Side-chain replacements in an antibody Fv against a plant thioredoxin

A tryptophan just ahead of the active-site cysteines was the landmark of this site on the target, a thioredoxin from flowering plants (Mesangiospermae). The binder was an antibody Fv. All structures and outcomes here were computed, and none was measured.

Target sequence: MAAGEGQVIAPNSVDEWKQLFQKGVESNKLVVVDFTASWCGPCRFIAPILAEIAKKTPHVIVAKVDVDELKVLTAYCLLYCIPLYISQPVAAEFGVEAMPTFVFLKEGKEIDRVVGARKEELQAKITQHGTVVA

Starting Fv: VH: EVQLVESGGGLVQPGGSLRLSCAASGFTGPTGPAHWVRQAPGKGLEWVAGIILSWGKGYYADSVKGRFTISADTSKNTAYLQMNSLRAEDTAVYYCARGEGKDPAFFAYWGQGTLVTVSS VL: DIQMTQSPSSLSASVGDRVTITCRASQDVYNDLAWYQQKPGKAPKLLISWADRLQSGVPSRFSGSGSGTDFTLTISSLQPEDFATYYCQQSFDPLGTFGQGTKVEIK

Here is the predicted structure of the unmutated complex.
């Protein structure tokens, strides 16, 4: 069994997050990213459900990214194109407005999302997008 | 030792503005959002606003949405509540509140409160 | 918004009495519920988190129970220092809604 297969992967650094993102691109697998927070009640509700889904779908890369733990430096072009660099959560780069949000990635691109702790929709979309075509 | 200290309360006329501050110290480890909770004289607690410190993203009760703005300066460990278009019903003691450690969603820490009076 | 309704609004009791306060949420909040005590002129004090987890330094005569929408705070033998107002709060929704409070007064 490959390391991290069938588990929810929690990157502990920006480098680990970037490696996970790149692994998803190179493997051509569905990547499901749970944008979460420790203080978020709906996030705590859905977490064990996501863990069970990850066990049952080891061919899907399932990750969680805590909005308080991982921040990236994002460049913005200001007046006269002077760069402004803002440190912000990885979630902000994906336009996440509420927790939990599950972002579905294929080949490094967002193909779908689930906003909120909507377990039936989450499972249906993981099944839909995680089907391997022979 | 965790401490929260509010300041900036006072008397203001209806339609006026006031800015509250909450200086925080002594936090270690993960923390949740910073919050403002108010209590009108003789009334219960009302949650007013919260801010996700890592984002600067604010959330508001319907009663204050569009009039109040929560912000934070993490370099000063301080959260702010900018209150505009104040009304008599905004008269209250304003507390800042924060969670702790593994339970950041529950308010283990409260400031002493600062009184805001909106009156002609 | 999740509405939190406490019962009763006030009660009168004697030292030694068993006191029960209830809290009902308008929708499922699982076990994301806290209880606070507030004395006049003071900030609230967290008593119970996660519906039934007693905070450090809180006397064991306090207990919490319930899940979902119905929650109970119990004081098994009321003491003179327990005359105060008690609030429930849900933290499942980021709005952090409080109940209206229950004032416990000396009989």

Binder residues carry HC for the heavy chain or LC for the light chain, and residues without either prefix belong to the target. Numbering runs sequentially along each chain and follows no antibody scheme.

In the starting model, HC P33, HC I52 and HC P104 gathered around that tryptophan, W39. HC S54 hydrogen bonded to D68 and K71, while HC W55 lay against V67, P89, A91 and M99. HC K57 formed a salt bridge with E97, and HC Y59 hydrogen bonded to the backbone of the same residue. On the light side, LC Y30 met F45, LC F92 met P42, LC W50 leaned on R44, and LC D32 touched G41 and paired with the charge of R44. Each round was made on the best design so far, called the parent, and compared with it.

Round 1. HC G32→Y, in CDR-H1, was expected to strengthen the complex with the target. The glycine had only grazed W39, whereas the tyrosine came within light contact of S38, W39 and D68. The ring may have covered a little more surface, or replacing glycine may have steadied the loop, but such faint contacts could not settle the cause. This variant became the parent.

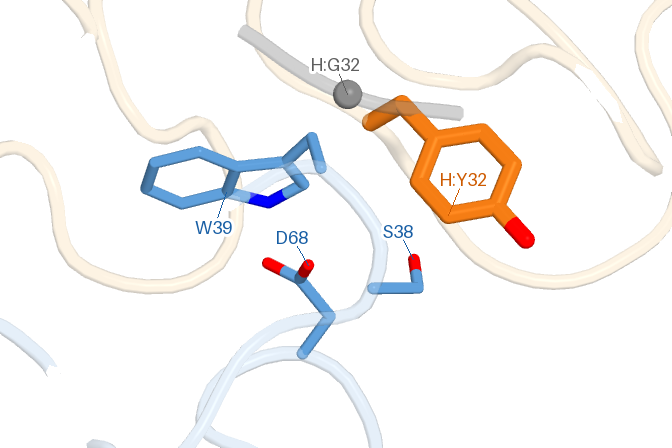
HC G32→Y beside target S38, W39 and D68, with the old side chain in gray, the new one in orange and target residues in blue. Only one of the repeated predictions is pictured each time, with dashes for its possible hydrogen bonds; a bond that most other predictions lack is treated as absent in the text.

Round 2. For the LC F92→S variant, predicted binding deteriorated sharply. In the parent, this CDR-L3 phenylalanine rested on G41 and P42, between the active-site cysteines. With serine, the binder could not be placed reliably. Glycine and proline offer a compact surface that a flat ring can cover, and a small polar side chain was presumably a poor substitute. The phenylalanine stayed.

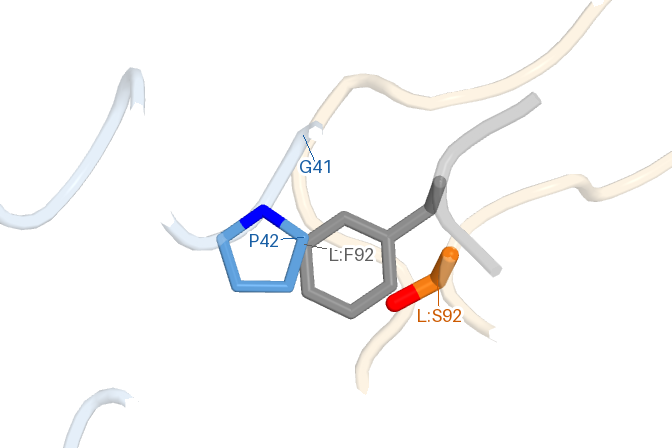
LC F92→S with target G41 and P42.

Round 3. By the model's reckoning, the HC Y59→L variant was a much weaker binder than the parent. This CDR-H2 tyrosine only brushed E97 in the parent's model, although it had hydrogen bonded to the E97 backbone in the starting one. The leucine variant gave no dependable pose. Leucine lacks both the reach and the hydroxyl of tyrosine, but the parent's light contact did not explain so large a drop. The replacement was discarded.

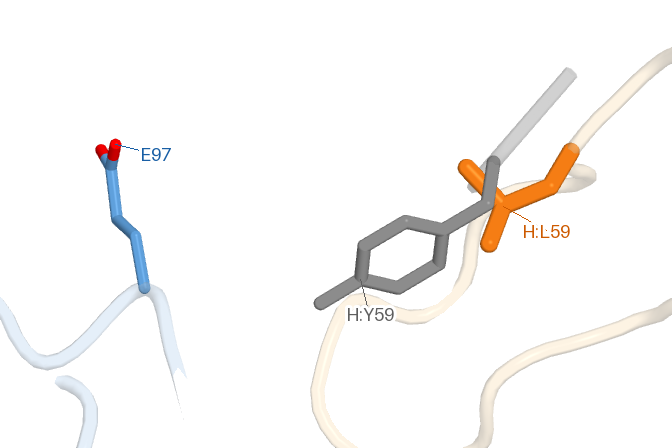
HC Y59→L near target E97.

Round 4. Put simply, HC P33→L was predicted to make the Fv stick more tightly. Proline and leucine both packed against W39 from CDR-H1, and the neighboring HC Y32 now settled onto D68. Leucine is longer and frees the backbone from the proline ring, so it may have fitted the indole better while letting the loop adjust. It was carried forward, giving a parent with HC G32→Y + HC P33→L.

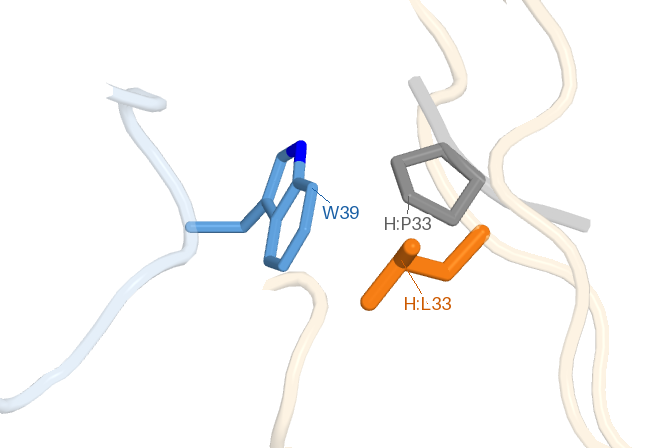
HC P33→L next to target W39.

Round 5. In the prediction, HC W55→F seemed highly unfavorable to binding. The CDR-H2 tryptophan had covered a nonpolar patch made of V67, P89, A91, A92 and M99. Phenylalanine kept most of that patch and reached V96, but it left V67, and the backbone hydrogen bond between HC S54 and K71 disappeared. The smaller ring may have seated differently and pulled the adjoining backbone with it. The parent was kept.

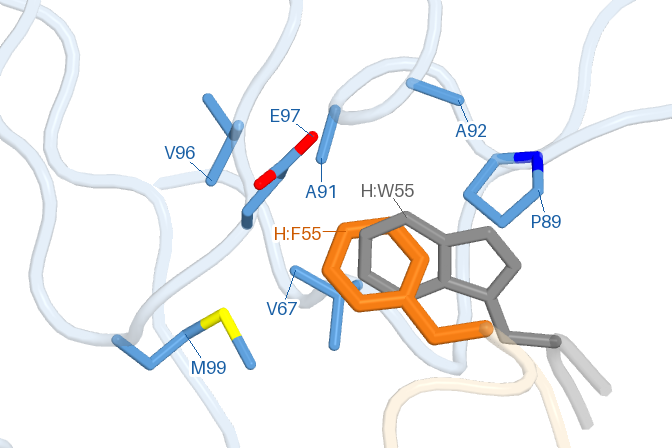
HC W55→F among target V67, P89, A91, A92, V96 and M99.

Round 6. HC S54→R was expected to weaken the complex. Serine had nestled against D68 and hydrogen bonded to it, besides making the backbone bond to K71. Arginine preserved the packing and the K71 bond and added a salt bridge to E69, but gave up the D68 hydrogen bond. A salt bridge at the end of a long, flexible side chain often yields little at a protein surface, and here it apparently did not repay the loss. Serine was retained.

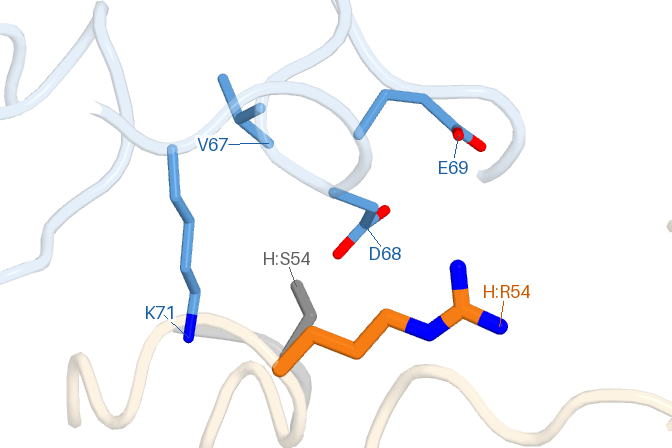
HC S54→R with target V67, D68, E69 and K71.

Round 7. For the HC Y59→A variant, modelled binding deteriorated. In this parent the tyrosine hydrogen bonded to the E97 backbone, while alanine made no lasting contact with the target. A methyl group can neither span that distance nor supply a hydrogen bond, which was the likely cost. The parent stood.

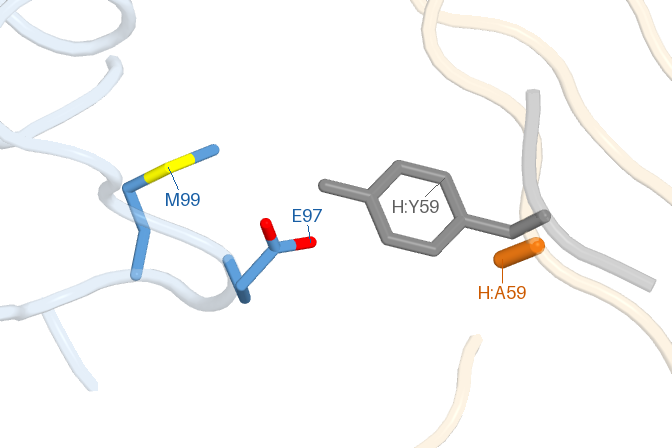
HC Y59→A with target E97 and M99.

Round 8. The model rated the HC Y59→Q variant a weaker binder than the parent. Glutamine can donate a hydrogen bond, yet it found no steady partner on the target, and the link to the E97 backbone was gone. A new contact between LC L95 and W39 evidently did not compensate. Taken with leucine and alanine, this suggested that the position needed a polar tip held out on a long, rigid ring. Tyrosine stayed.

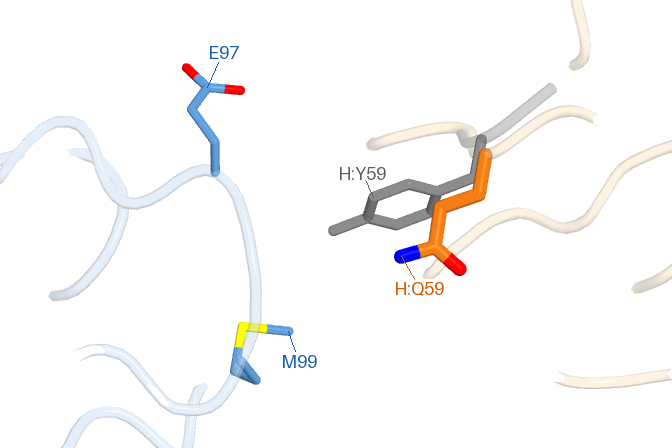
HC Y59→Q with target E97 and M99.

Round 9. In plain terms, HC Y32→V was predicted to loosen the Fv's grip greatly. By now the tyrosine packed against both W39 and D68, whereas valine reached only W39. CDR-H2 was affected as well: HC S54 stopped packing against D68, HC W55 left A91, and HC Y59 lost its bond to the E97 backbone. A ring spanning W39 and D68 may have helped seat the heavy chain in a way that neither glycine nor valine could. The replacement was dropped.

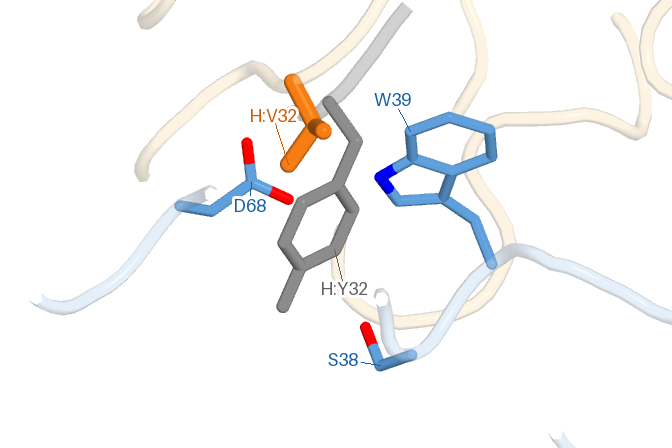
HC Y32→V beside target S38, W39 and D68.

Round 10. Placed in the parent, HC W55→L appeared unfavorable to computed binding. Leucine held on to V67, P89 and M99 but no longer covered A91 or A92. The backbone bond from HC S54 to K71 was lost again, although LC F92 gained a backbone-to-backbone hydrogen bond with G41. The penalty was milder than with phenylalanine, so aromatic character alone did not seem to be the requirement. The size and shape of the whole indole probably mattered, and it was kept.

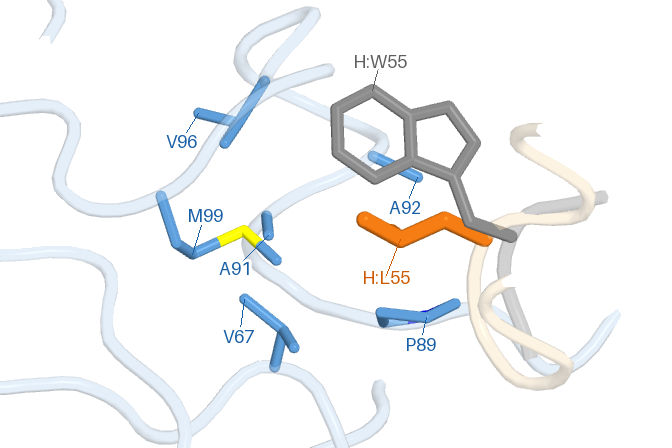
HC W55→L among target V67, P89, A91, A92 and M99, with the old binder laid onto the new pose.

Round 11. HC A105→N was expected to leave the strength of the complex about unchanged. Both residues merely skimmed W39 from CDR-H3. The position apparently had room for a somewhat larger, polar side chain but offered it nothing useful to do. The parent kept its alanine.

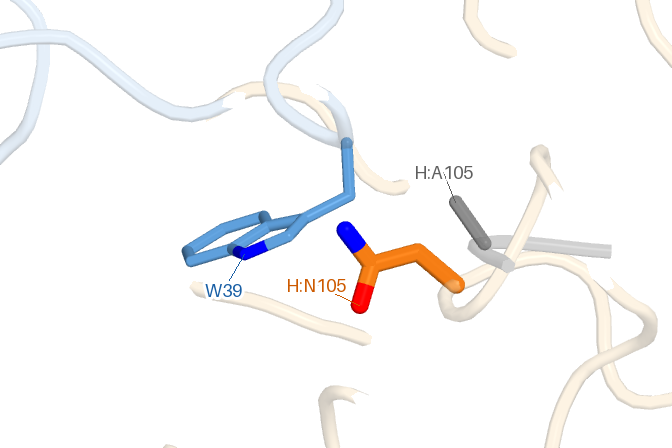
HC A105→N near target W39.

Round 12. For the HC P104→L variant, predicted binding declined. Proline and leucine both lay against W39, so the contacts did not account for the difference. The same exchange had helped at HC position 33, and one possibility was that the CDR-H3 side of the indole had less room for bulk. It was not carried forward.

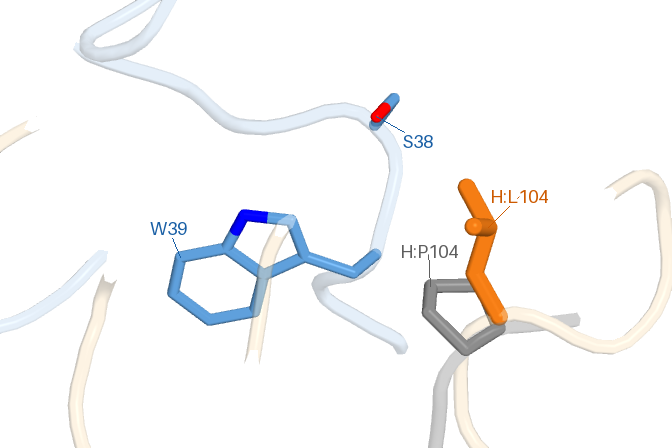
HC P104→L with target S38 and W39.

Round 13. By the model's estimate, the HC S54→G variant was a far weaker binder than the parent. Glycine lost the hydrogen bond and packing with D68, and the backbone bond to K71 faded to a passing touch. HC Y59 also lost its bond to the E97 backbone. Besides removing the hydroxyl, glycine may have made CDR-H2 too mobile, which would fit a larger penalty than arginine incurred. Serine stayed.

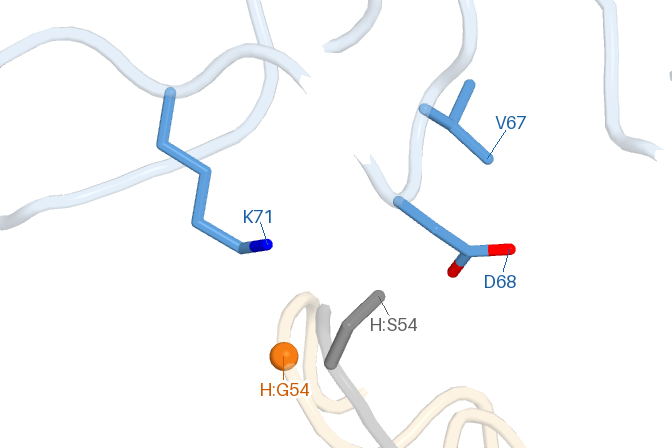
HC S54→G with target V67, D68 and K71.

Round 14. Simply put, HC P104→S made the Fv stick more tightly in the prediction. Serine only grazed W39, where proline had pressed against it, while LC D32 gained packing against G41. Less direct contact thus went with a better result. A small residue here may have relaxed CDR-H3 and let the light chain sit closer, a reading that also fitted the poor showing of leucine. This variant became the parent.

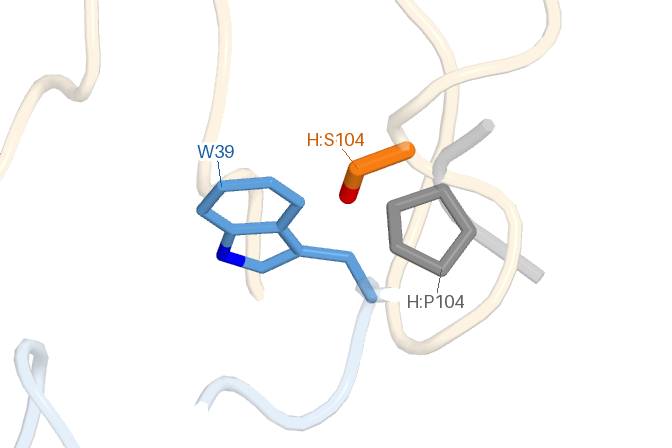
HC P104→S next to target W39.

Round 15. LC Y30→D, modelled in the new parent, seemed unfavorable to binding. The CDR-L1 tyrosine had rested against F45, which aspartate hardly reached. Elsewhere, HC W55 picked up V96 and HC S54 stopped packing against D68. A short, charged side chain is a poor partner for a phenyl ring, so the loss of aromatic packing was the simplest explanation. The tyrosine was kept.

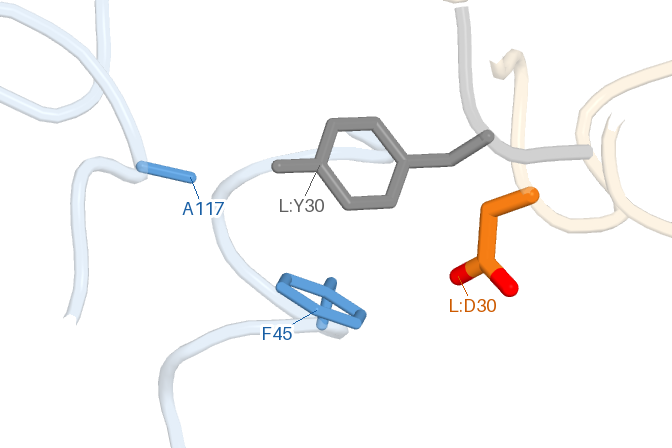
LC Y30→D with target F45 and A117.

Round 16. HC G101→W was expected to weaken the complex severely. The CDR-H3 glycine had just brushed W39, and the much larger tryptophan made no steady target contact. HC W55 came away from P89 and A92, HC S54 exchanged its backbone bond with K71 for a hydrogen bond to the V67 backbone, and LC L95 met W39. The added bulk, or the loss of glycine's backbone freedom, probably shifted how the loops sat. The parent was unchanged.

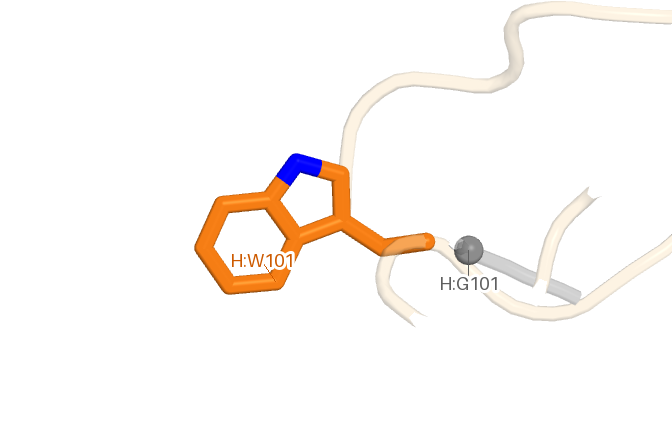
HC G101→W, with no target residue close enough to be drawn.

Round 17. For the HC S104→A variant, predicted binding persisted about unchanged. Alanine packed against W39, which serine had only skimmed, with no evident benefit. Since alanine has no hydroxyl, the advantage of serine over proline and leucine probably came from its small size and unconstrained backbone. Serine remained in place.

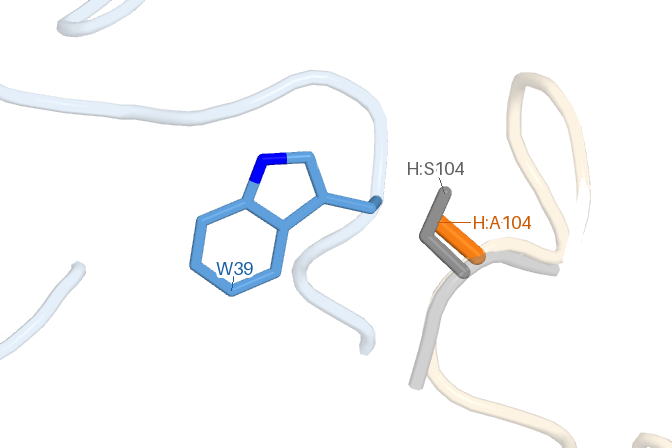
HC S104→A next to target W39.

The best design of the series was the one from round 14, carrying HC G32→Y + HC P33→L + HC P104→S. It was predicted to bind far better than the start, and its interface was modelled with confidence.

Final Fv: VH: EVQLVESGGGLVQPGGSLRLSCAASGFTGPTYLAHWVRQAPGKGLEWVAGIILSWGKGYYADSVKGRFTISADTSKNTAYLQMNSLRAEDTAVYYCARGEGKDSAFFAYWGQGTLVTVSS VL: DIQMTQSPSSLSASVGDRVTITCRASQDVYNDLAWYQQKPGKAPKLLISWADRLQSGVPSRFSGSGSGTDFTLTISSLQPEDFATYYCQQSFDPLGTFGQGTKVEIK

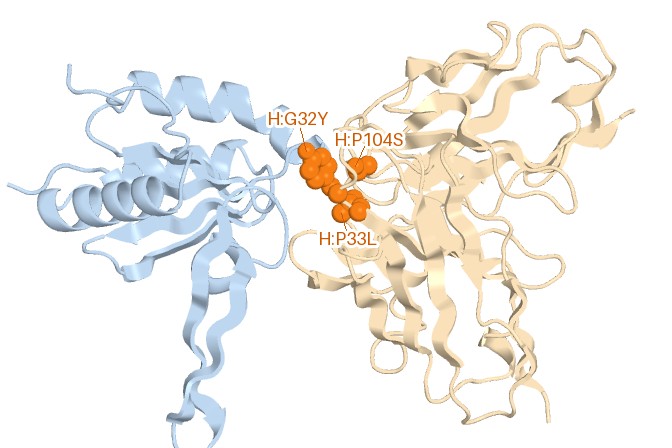
The whole final complex, with the target in pale blue, the binder in pale orange and the side chains that differ from the start as orange spheres.

Around target W39, the predictions favored substantial side chains from CDR-H1 and small ones from CDR-H3. That meant tyrosine at HC 32, long enough to reach D68 too, and leucine at HC 33, with serine or alanine at HC 104 and glycine over tryptophan at HC 101. HC 105 accepted alanine or asparagine.

In CDR-H2, they favored serine at HC 54 for the bonds to D68 and K71, tryptophan at HC 55 for the nonpolar patch around P89 and M99, and tyrosine at HC 59 for the E97 backbone. The light chain did best with aromatic rings at LC 30 and LC 92, against F45 and P42. HC I52, HC K57, LC D32 and LC W50 also contacted the target in the final model, but they were never varied, so their preferences remained untested.

The predictions argued against shrinking the contacting aromatics, adding bulk at HC 101 or HC 104, and giving up the short D68 hydrogen bond, even for a salt bridge. They favored designs that fitted around W39 while keeping the CDR-H2 contacts intact.